# A helical minibinder against the sulfurtransferase GlpE

A tyrosine on a surface loop, with several aspartates nearby, is the landmark of this site on GlpE, a thiosulfate sulfurtransferase from Pasteurellaceae. Facing it is a minibinder of 72 residues. All structures and binding outcomes here are computed predictions, not measurements.

Target sequence: MTTDIATVTAQQAWQQVQDNQAVLLDIRDLKNFSYRHPPQAFHLTNQSYGEFLDRYDYDFPILVMCYHGVSSLNVAHFLIEQGFDHVASVQGGFEGWLRAGLPYESDLQSE

Starting binder: NRLRRIIRQLENRLAQTTPRRARKFIEHLIRIVRRFAAEGASAAEIARLKRLIRVLKELFGIEVDDSELDDQ

Here is the predicted structure of the unmutated complex.
Amino acid sequence: MTTDIATVTAQQAWQQVQDNQAVLLDIRDLKNFSYRHPPQAFHLTNQSYGEFLDRYDYDFPILVMCYHGVSSLNVAHFLIEQGFDHVASVQGGFEGWLRAGLPYESDLQSE
Amino acid sequence: NRLRRIIRQLENRLAQTTPRRARKFIEHLIRIVRRFAAEGASAAEIARLKRLIRVLKELFGIEVDDSELDDQ
Repeated sequence: MTTDIATVTAQQAWQQVQDNQAVLLDIRDLKNFSYRHPPQAFHLTNQSYGEFLDRYDYDFPILVMCYHGVSSLNVAHFLIEQGFDHVASVQGGFEGWLRAGLPYESDLQSE
Repeated sequence: NRLRRIIRQLENRLAQTTPRRARKFIEHLIRIVRRFAAEGASAAEIARLKRLIRVLKELFGIEVDDSELDDQ
């Protein structure tokens, strides 16, 4: 792949999300998302893609996160090709998010 | 200028378009082309605009003649 996709650190991503400067798209499967995910993340799936398109304008900054930081590059490229102006991948994915000590939520009942 | 015909076409398509997602995409393209007209555009930016015009057709069935972008 010779396409250069912009990247941000997990810390940069969290700052931008908290400041309402970007939306964080979590592209991991439902099991991983439900277990733990960044606060305010939009869970992007085939089923939620239409809702994503309805909520966000093409010039609003998009941050894409997978588990390890690799597959989010392909999704970021897809979104750029669909017309989004500002798309970056989160370095290290959710794994990097945890290493940075950033907060997370769970949809599971367990404590 | 060389972008005036594309802007006019996009504005005409917008006036004829009802679905919200299609309208959002057309408005986005108008903003891009107006910026290019005001500030200039690189060859890479023009190539991206042509790709987005193709996406408009593929996603929404809306055609815009972009041959103006091919002129030297």

The tyrosine is the target's Y58, and F25 and H28, on the binder's second helix, rest against it. H28 also hydrogen-bonds to target D85 and the backbone of target G83. Earlier in that helix, R21 pairs with target D54 and K24 with target D57, both also bonding to the target's backbone. From the third helix, R48 reaches target D85 and the backbone of target F84.

Each step modifies the baseline, meaning the best design so far. Substitutions always refer to the binder.

## Step 1

We begin with R21V, R31E and I32V, and the prediction is a large loss of binding. R21 lies against target G50, bonds to its backbone and pairs with target D54, whereas R31 and I32 only graze the target. The variant cannot be placed with confidence. Valine lacks arginine's reach and charge, making position 21 the natural suspect, though the three changes are not separated. None is kept.

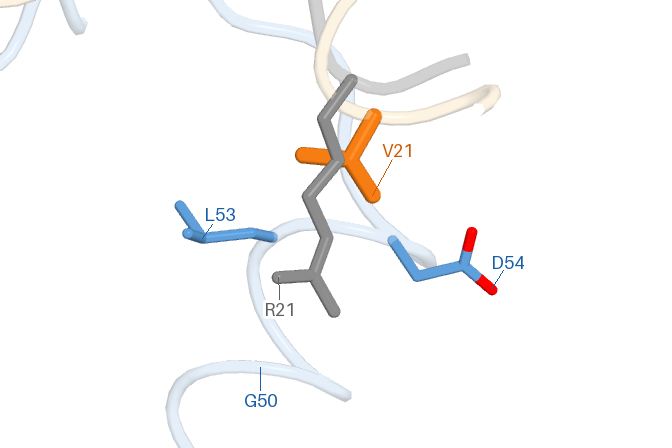
R21V, with the old side chain in gray, the new one in orange, and target G50, L53 and D54 in blue. Each close-up shows one of several predicted models, with close polar atoms joined by dashes; the text goes by what most predictions agree on, which may be fewer bonds.

## Step 2

Carrying K57Y, the binder is predicted to hold the target about as well as the baseline does. Neither lysine nor tyrosine makes a lasting target contact from this third-helix position, which probably explains the indifference. The lysine stays.

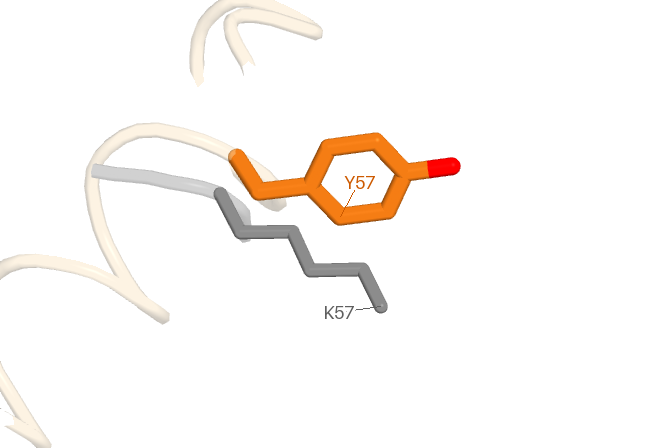
K57Y, with no target residue near enough to draw.

## Step 3

F60Y seems to help binding in the model, and becomes part of the baseline. Position 60, on the third helix, has no persistent contact with the target, with or without the hydroxyl. The gains appear elsewhere: binder R48 adds a hydrogen bond to the backbone of target I80, and binder L52 settles against target G83. The helix may sit a little differently, but the contacts do not reveal how the tyrosine brings that about.

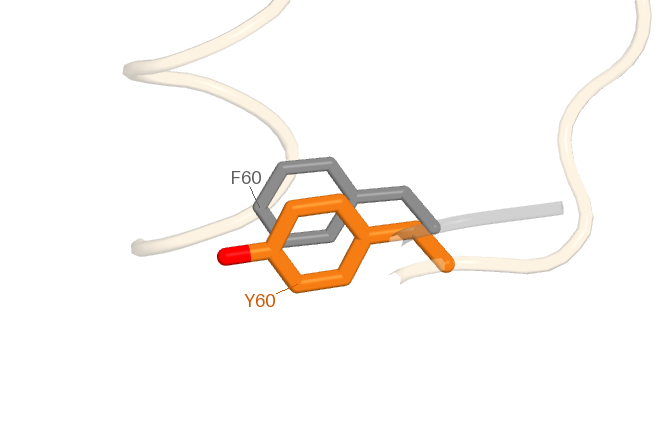
F60Y, with no target residue within drawing range.

## Step 4

Next come R21N, F25W, R48N and V55S, which sharply reduce predicted binding. In the baseline, R21 and R48 form salt bridges to target D54 and D85, F25 leans on target Y58, and V55 brushes target E81 and Q82. No reliable binding mode emerges afterward. Trading both arginines for short, neutral amides could be costly on this acidic surface, as could enlarging the ring at 25. The baseline stands.

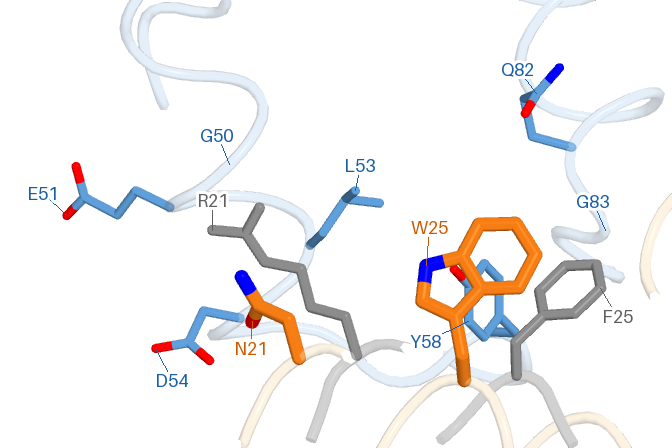
R21N and F25W, with target residues including G50, D54 and Y58.

## Step 5

With R21E, K24L, F25W and V55I, the modelled interaction is far weaker than the baseline's, and the set is dropped. There is no trustworthy pose, so we must reason from the old contacts. Glutamate at 21 would face the like charge of target D54. Leucine at 24 can neither pair with target D57 nor replace lysine's hydrogen bonds to the backbone of target L53 and Y56. The tryptophan is also present again, so the blame cannot be apportioned.

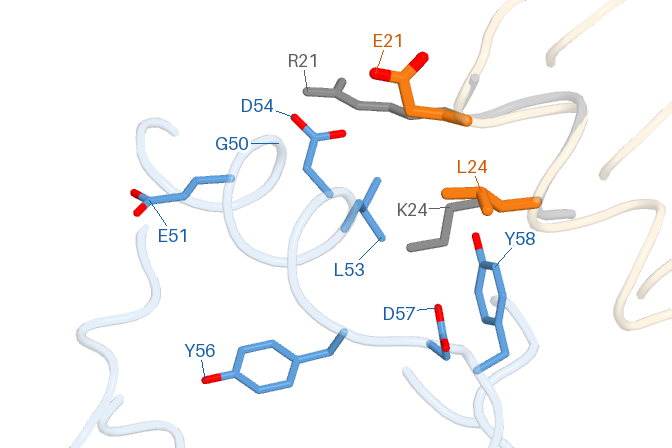
R21E and K24L laid onto the earlier design's pose, near target L53, D54, Y56 and D57.

## Step 6

K24Y, F25Y and V55A together seem to hurt predicted binding badly. The binder loses the amine that engages target D57 and the nearby backbone, gains a hydroxyl on the ring facing target Y58, and shortens a marginal contact near target Q82. Its placement becomes uncertain. Lost charge and crowding on the second helix are both plausible causes, and nothing is carried forward.

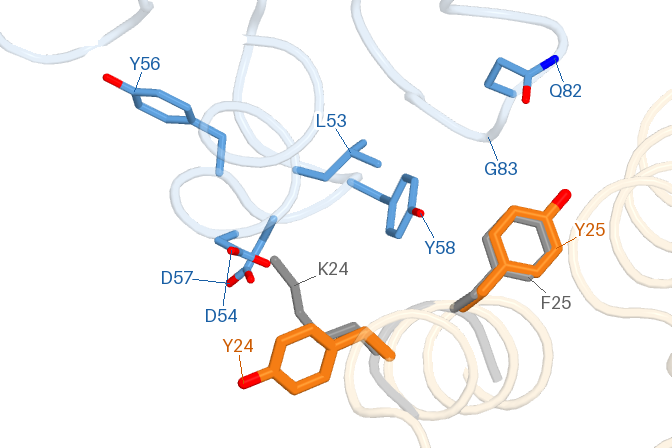
K24Y and F25Y, with target residues including L53, Y56, D57 and Y58.

## Step 7

For F25I, R48Y, R51K and L52V, the predicted verdict is much poorer binding, so the baseline remains. Besides altering the partner of target Y58, this set changes the third helix where R48 pairs with target D85, R51 pairs with target E81, and L52 covers target G83. The variant finds no convincing pose. R48Y looks the most disruptive chemically, since it removes a charge, but the β-branched isoleucine and valine also suit a helix less well.

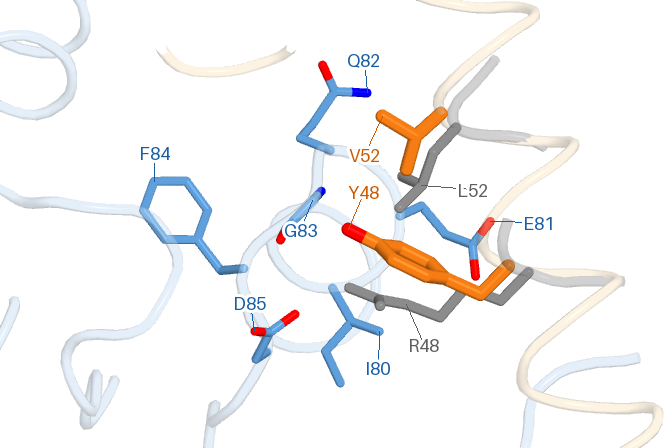
R48Y and L52V laid onto the earlier design's pose, beside target residues I80 through D85.

## Step 8

Carrying only F25W, the binder forms a far weaker predicted interaction than the baseline. Phenylalanine sits against target Y58, but with tryptophan the binder no longer docks convincingly. The likely reading is that the indole is too bulky for this space. The substitution is discarded, and it could by itself account for steps 4 and 5, which therefore say little about their other substitutions.

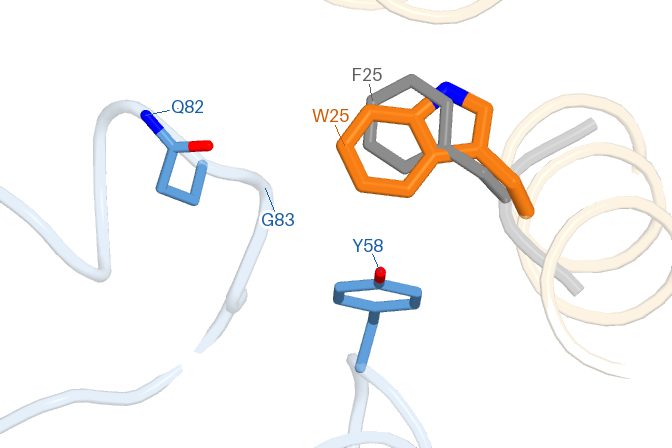
F25W, with target Y58, Q82 and G83.

## Step 9

Taken together, T17V, R21H, A43P and I62V seem not to matter for predicted binding. Only position 21 is in steady contact. Histidine gives up the salt bridge to target D54 and the bond to the backbone of target G50, but lies against target G50, L53 and D54 and hydrogen-bonds to that aspartate. Binder R20 takes over the salt bridge, and binder K24 gains a bond to the backbone of target D54, while binder R48 loses its bond to target I80. The exchanges may simply cancel, and the set is not adopted.

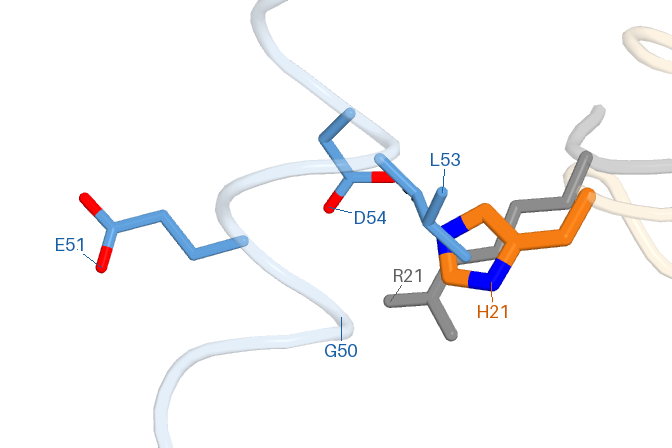
R21H, with target G50, E51, L53 and D54.

## Step 10

Here we have R21H, F25L, V33A and F36L, and the prediction is improved binding. H21 again nestles against target G50, L53 and D54 and bonds to the aspartate, this time keeping the backbone bond to target G50. Binder R20 and K24 make the same gains as in step 9, while binder R48 lets go of the backbone of target I80 and F84.

L25 preserves the packing against target Y58, so an aromatic ring is not required there. Positions 33 and 36 make no steady target contact. Since R21H also appears in a neutral set, a better fit of leucine is an attractive explanation, but no variant isolates it. All four enter the baseline.

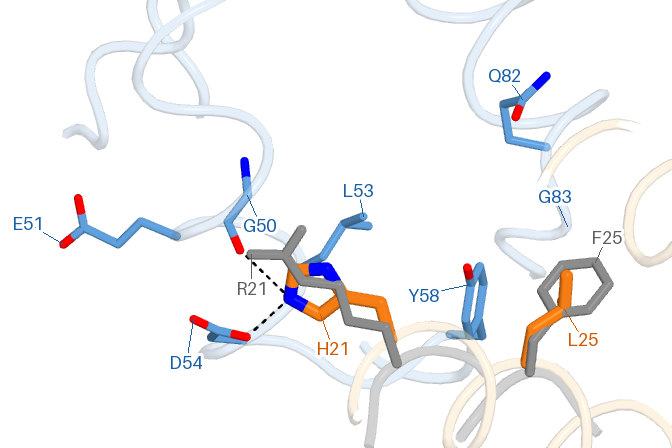
R21H and F25L, with target residues including G50, L53, D54 and Y58.

## Step 11

With I46T, L59N and E63P, the computed interaction is stronger than the baseline's, and all three are kept. L59, on the third helix, only skims target Q82, whereas asparagine hydrogen-bonds to it. Matching one amide with another is a reasonable source of the gain. Positions 46 and 63 have no stable target contact before or after, though they might contribute through the fold.

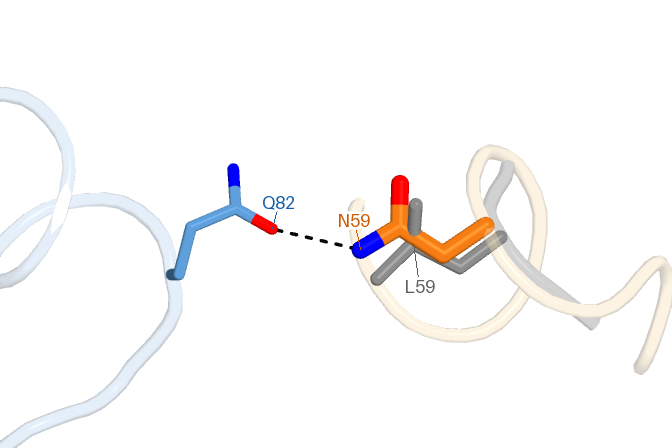
L59N, with target Q82.

## Step 12

R20G, K24R, L25A and V55I appear to do great harm to modelled binding, and are not retained. Glycine removes the salt bridge from position 20 to target D54. R24, although still positive, keeps only the bond to the backbone of target L53 and loses its hold on target D57. A25 still meets target Y58, but I55 scarcely reaches target Q82, against which valine was packed. Binder R31 now pairs with target D57 and binder H28 rests on target G83, evidently without making up the difference.

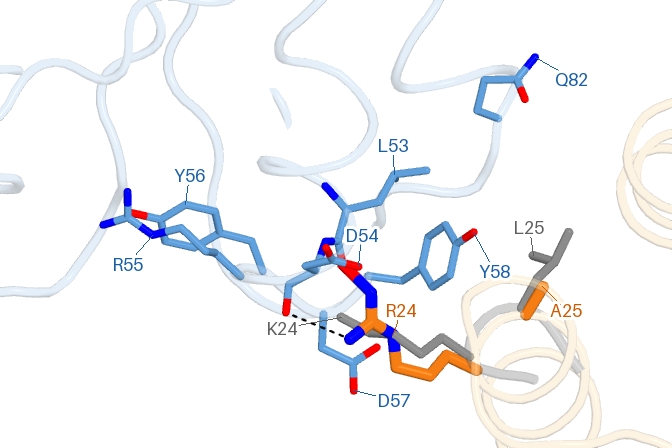
K24R and L25A, with target residues including L53, D54, D57 and Y58.

## Step 13

Turning to H21R, L25D, R51E and L52E, we get a steep fall in predicted binding and no dependable pose. Arginine at 21 is tolerated in earlier baselines, so suspicion falls on the new carboxylates. They replace the leucines lying against target Y58 and G83 and the arginine paired with target E81. On an acidic surface, that probably trades packing and attraction for repulsion. The baseline is unchanged.

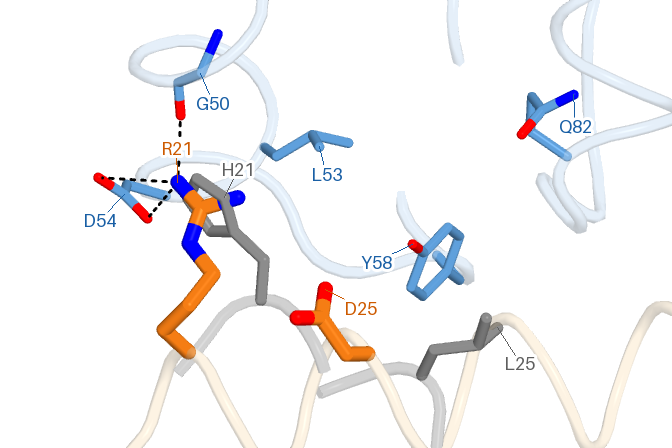
H21R and L25D, with target G50, L53, D54, Y58 and Q82.

## Step 14

Carrying R20Y, R48S and N59H, the binder is expected to bind far more weakly than the baseline, which stays in place. The arginines supply salt bridges to target D54 and D85, R48 also bonds to the backbone of target G83, and N59 bonds to target Q82. The variant has no well-defined position on the target. Losing both positive charges is the likeliest cause, although the histidine may share responsibility.

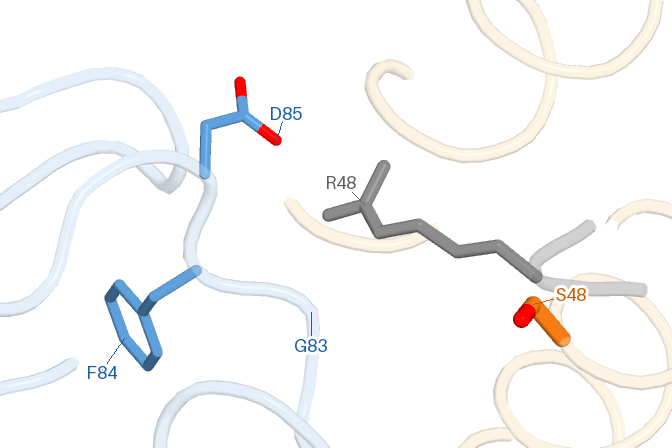
R48S, with target G83, F84 and D85.

## Step 15

N1S seems to make no real difference to predicted binding. The binder's first residue is in a loop and does not engage the target consistently as either asparagine or serine. The substitution is left out.

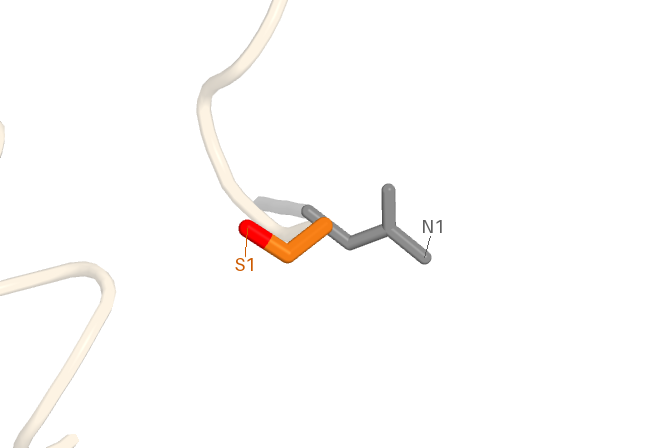
N1S, with no target residue close enough to show.

## Step 16

For K24N alone, the prediction is reduced binding. The baseline lysine bonds to the backbone of target L53, D54 and Y56, while lying along target D57 and pairing with its carboxylate. Asparagine retains only the bond to target L53 and now touches target Y58. Nearby, binder H21 loses target G50, though it and binder R20 add contacts with target D54. A short, neutral amide apparently cannot stand in for the amine, so K24 stays.

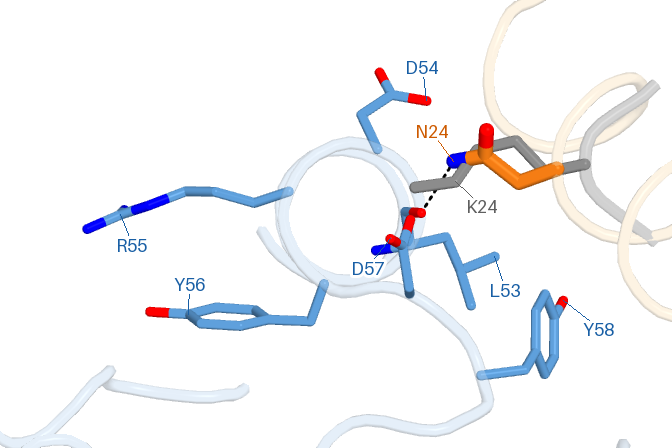
K24N, with target residues L53 through Y58.

## Step 17

With K24H, the predicted interaction is weaker than the baseline's. Histidine makes only glancing contact with target L53 and Y58, and the lysine's backbone bonds and salt bridge to target D57 are gone. The ring is presumably too short, rigid and weakly charged for the job. Lysine is again retained.

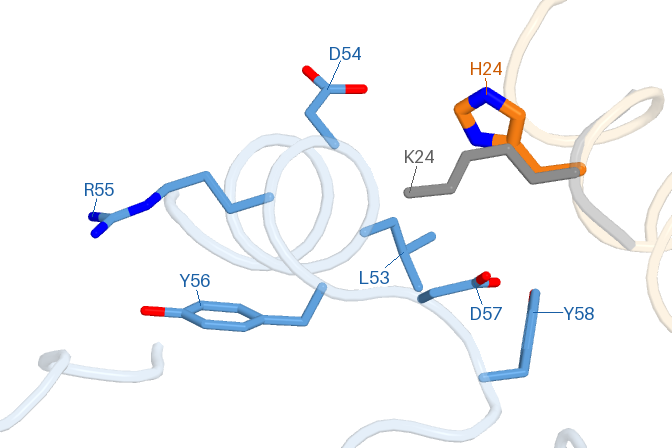
K24H, with target residues including L53, D57 and Y58.

## The resulting design

The best design overall is the one from step 11, carrying R21H, F25L, V33A, F36L, I46T, L59N, F60Y and E63P. It is predicted to bind far better than the starting design, and its interface is modelled with confidence.

Final binder: NRLRRIIRQLENRLAQTTPRHARKLIEHLIRIARRLAAEGASAAETARLKRLIRVLKENYGIPVDDSELDDQ

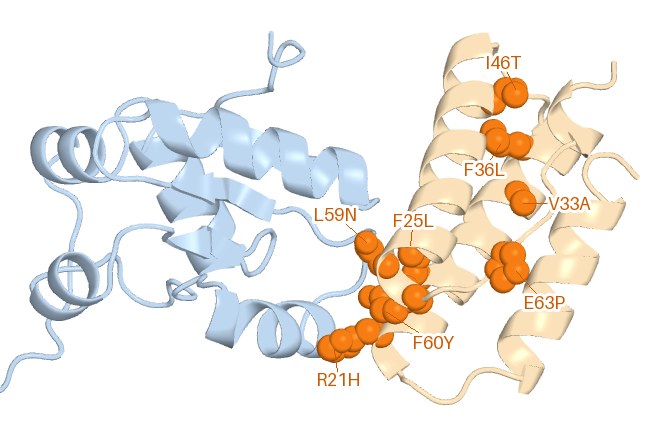
The whole final complex, with the target in pale blue, the binder in pale orange, and side chains that differ from the start as orange spheres.

## What this target wants from a binder

The predictions favor a positively charged face that meets GlpE's carboxylates and donates hydrogen bonds to its exposed backbone. The clearest case is lysine at binder position 24, which engages target D57 and the backbone before it; asparagine and histidine each weaken predicted binding alone. Beside it, target D54 can be served by binder R21, or by H21 together with R20. Against target Y58, the models favor a moderately sized hydrophobic residue at binder position 25, leucine or phenylalanine. Binder H28 links target Y58, G83 and D85, though it is never varied.

On the binder's third helix, the favored arrangement has R48 and R51 facing target D85 and E81, L52 and V55 packed against target G83 and Q82, and N59 bonded to that glutamine. These preferences are less certain, because those positions change only in combination. Tyrosine at binder position 60 improves predicted binding without a steady contact of its own.

The predictions argue most directly against tryptophan at 25 and against giving up K24. They also disfavor combinations that strip away the interface arginines or put acidic side chains on the binding face.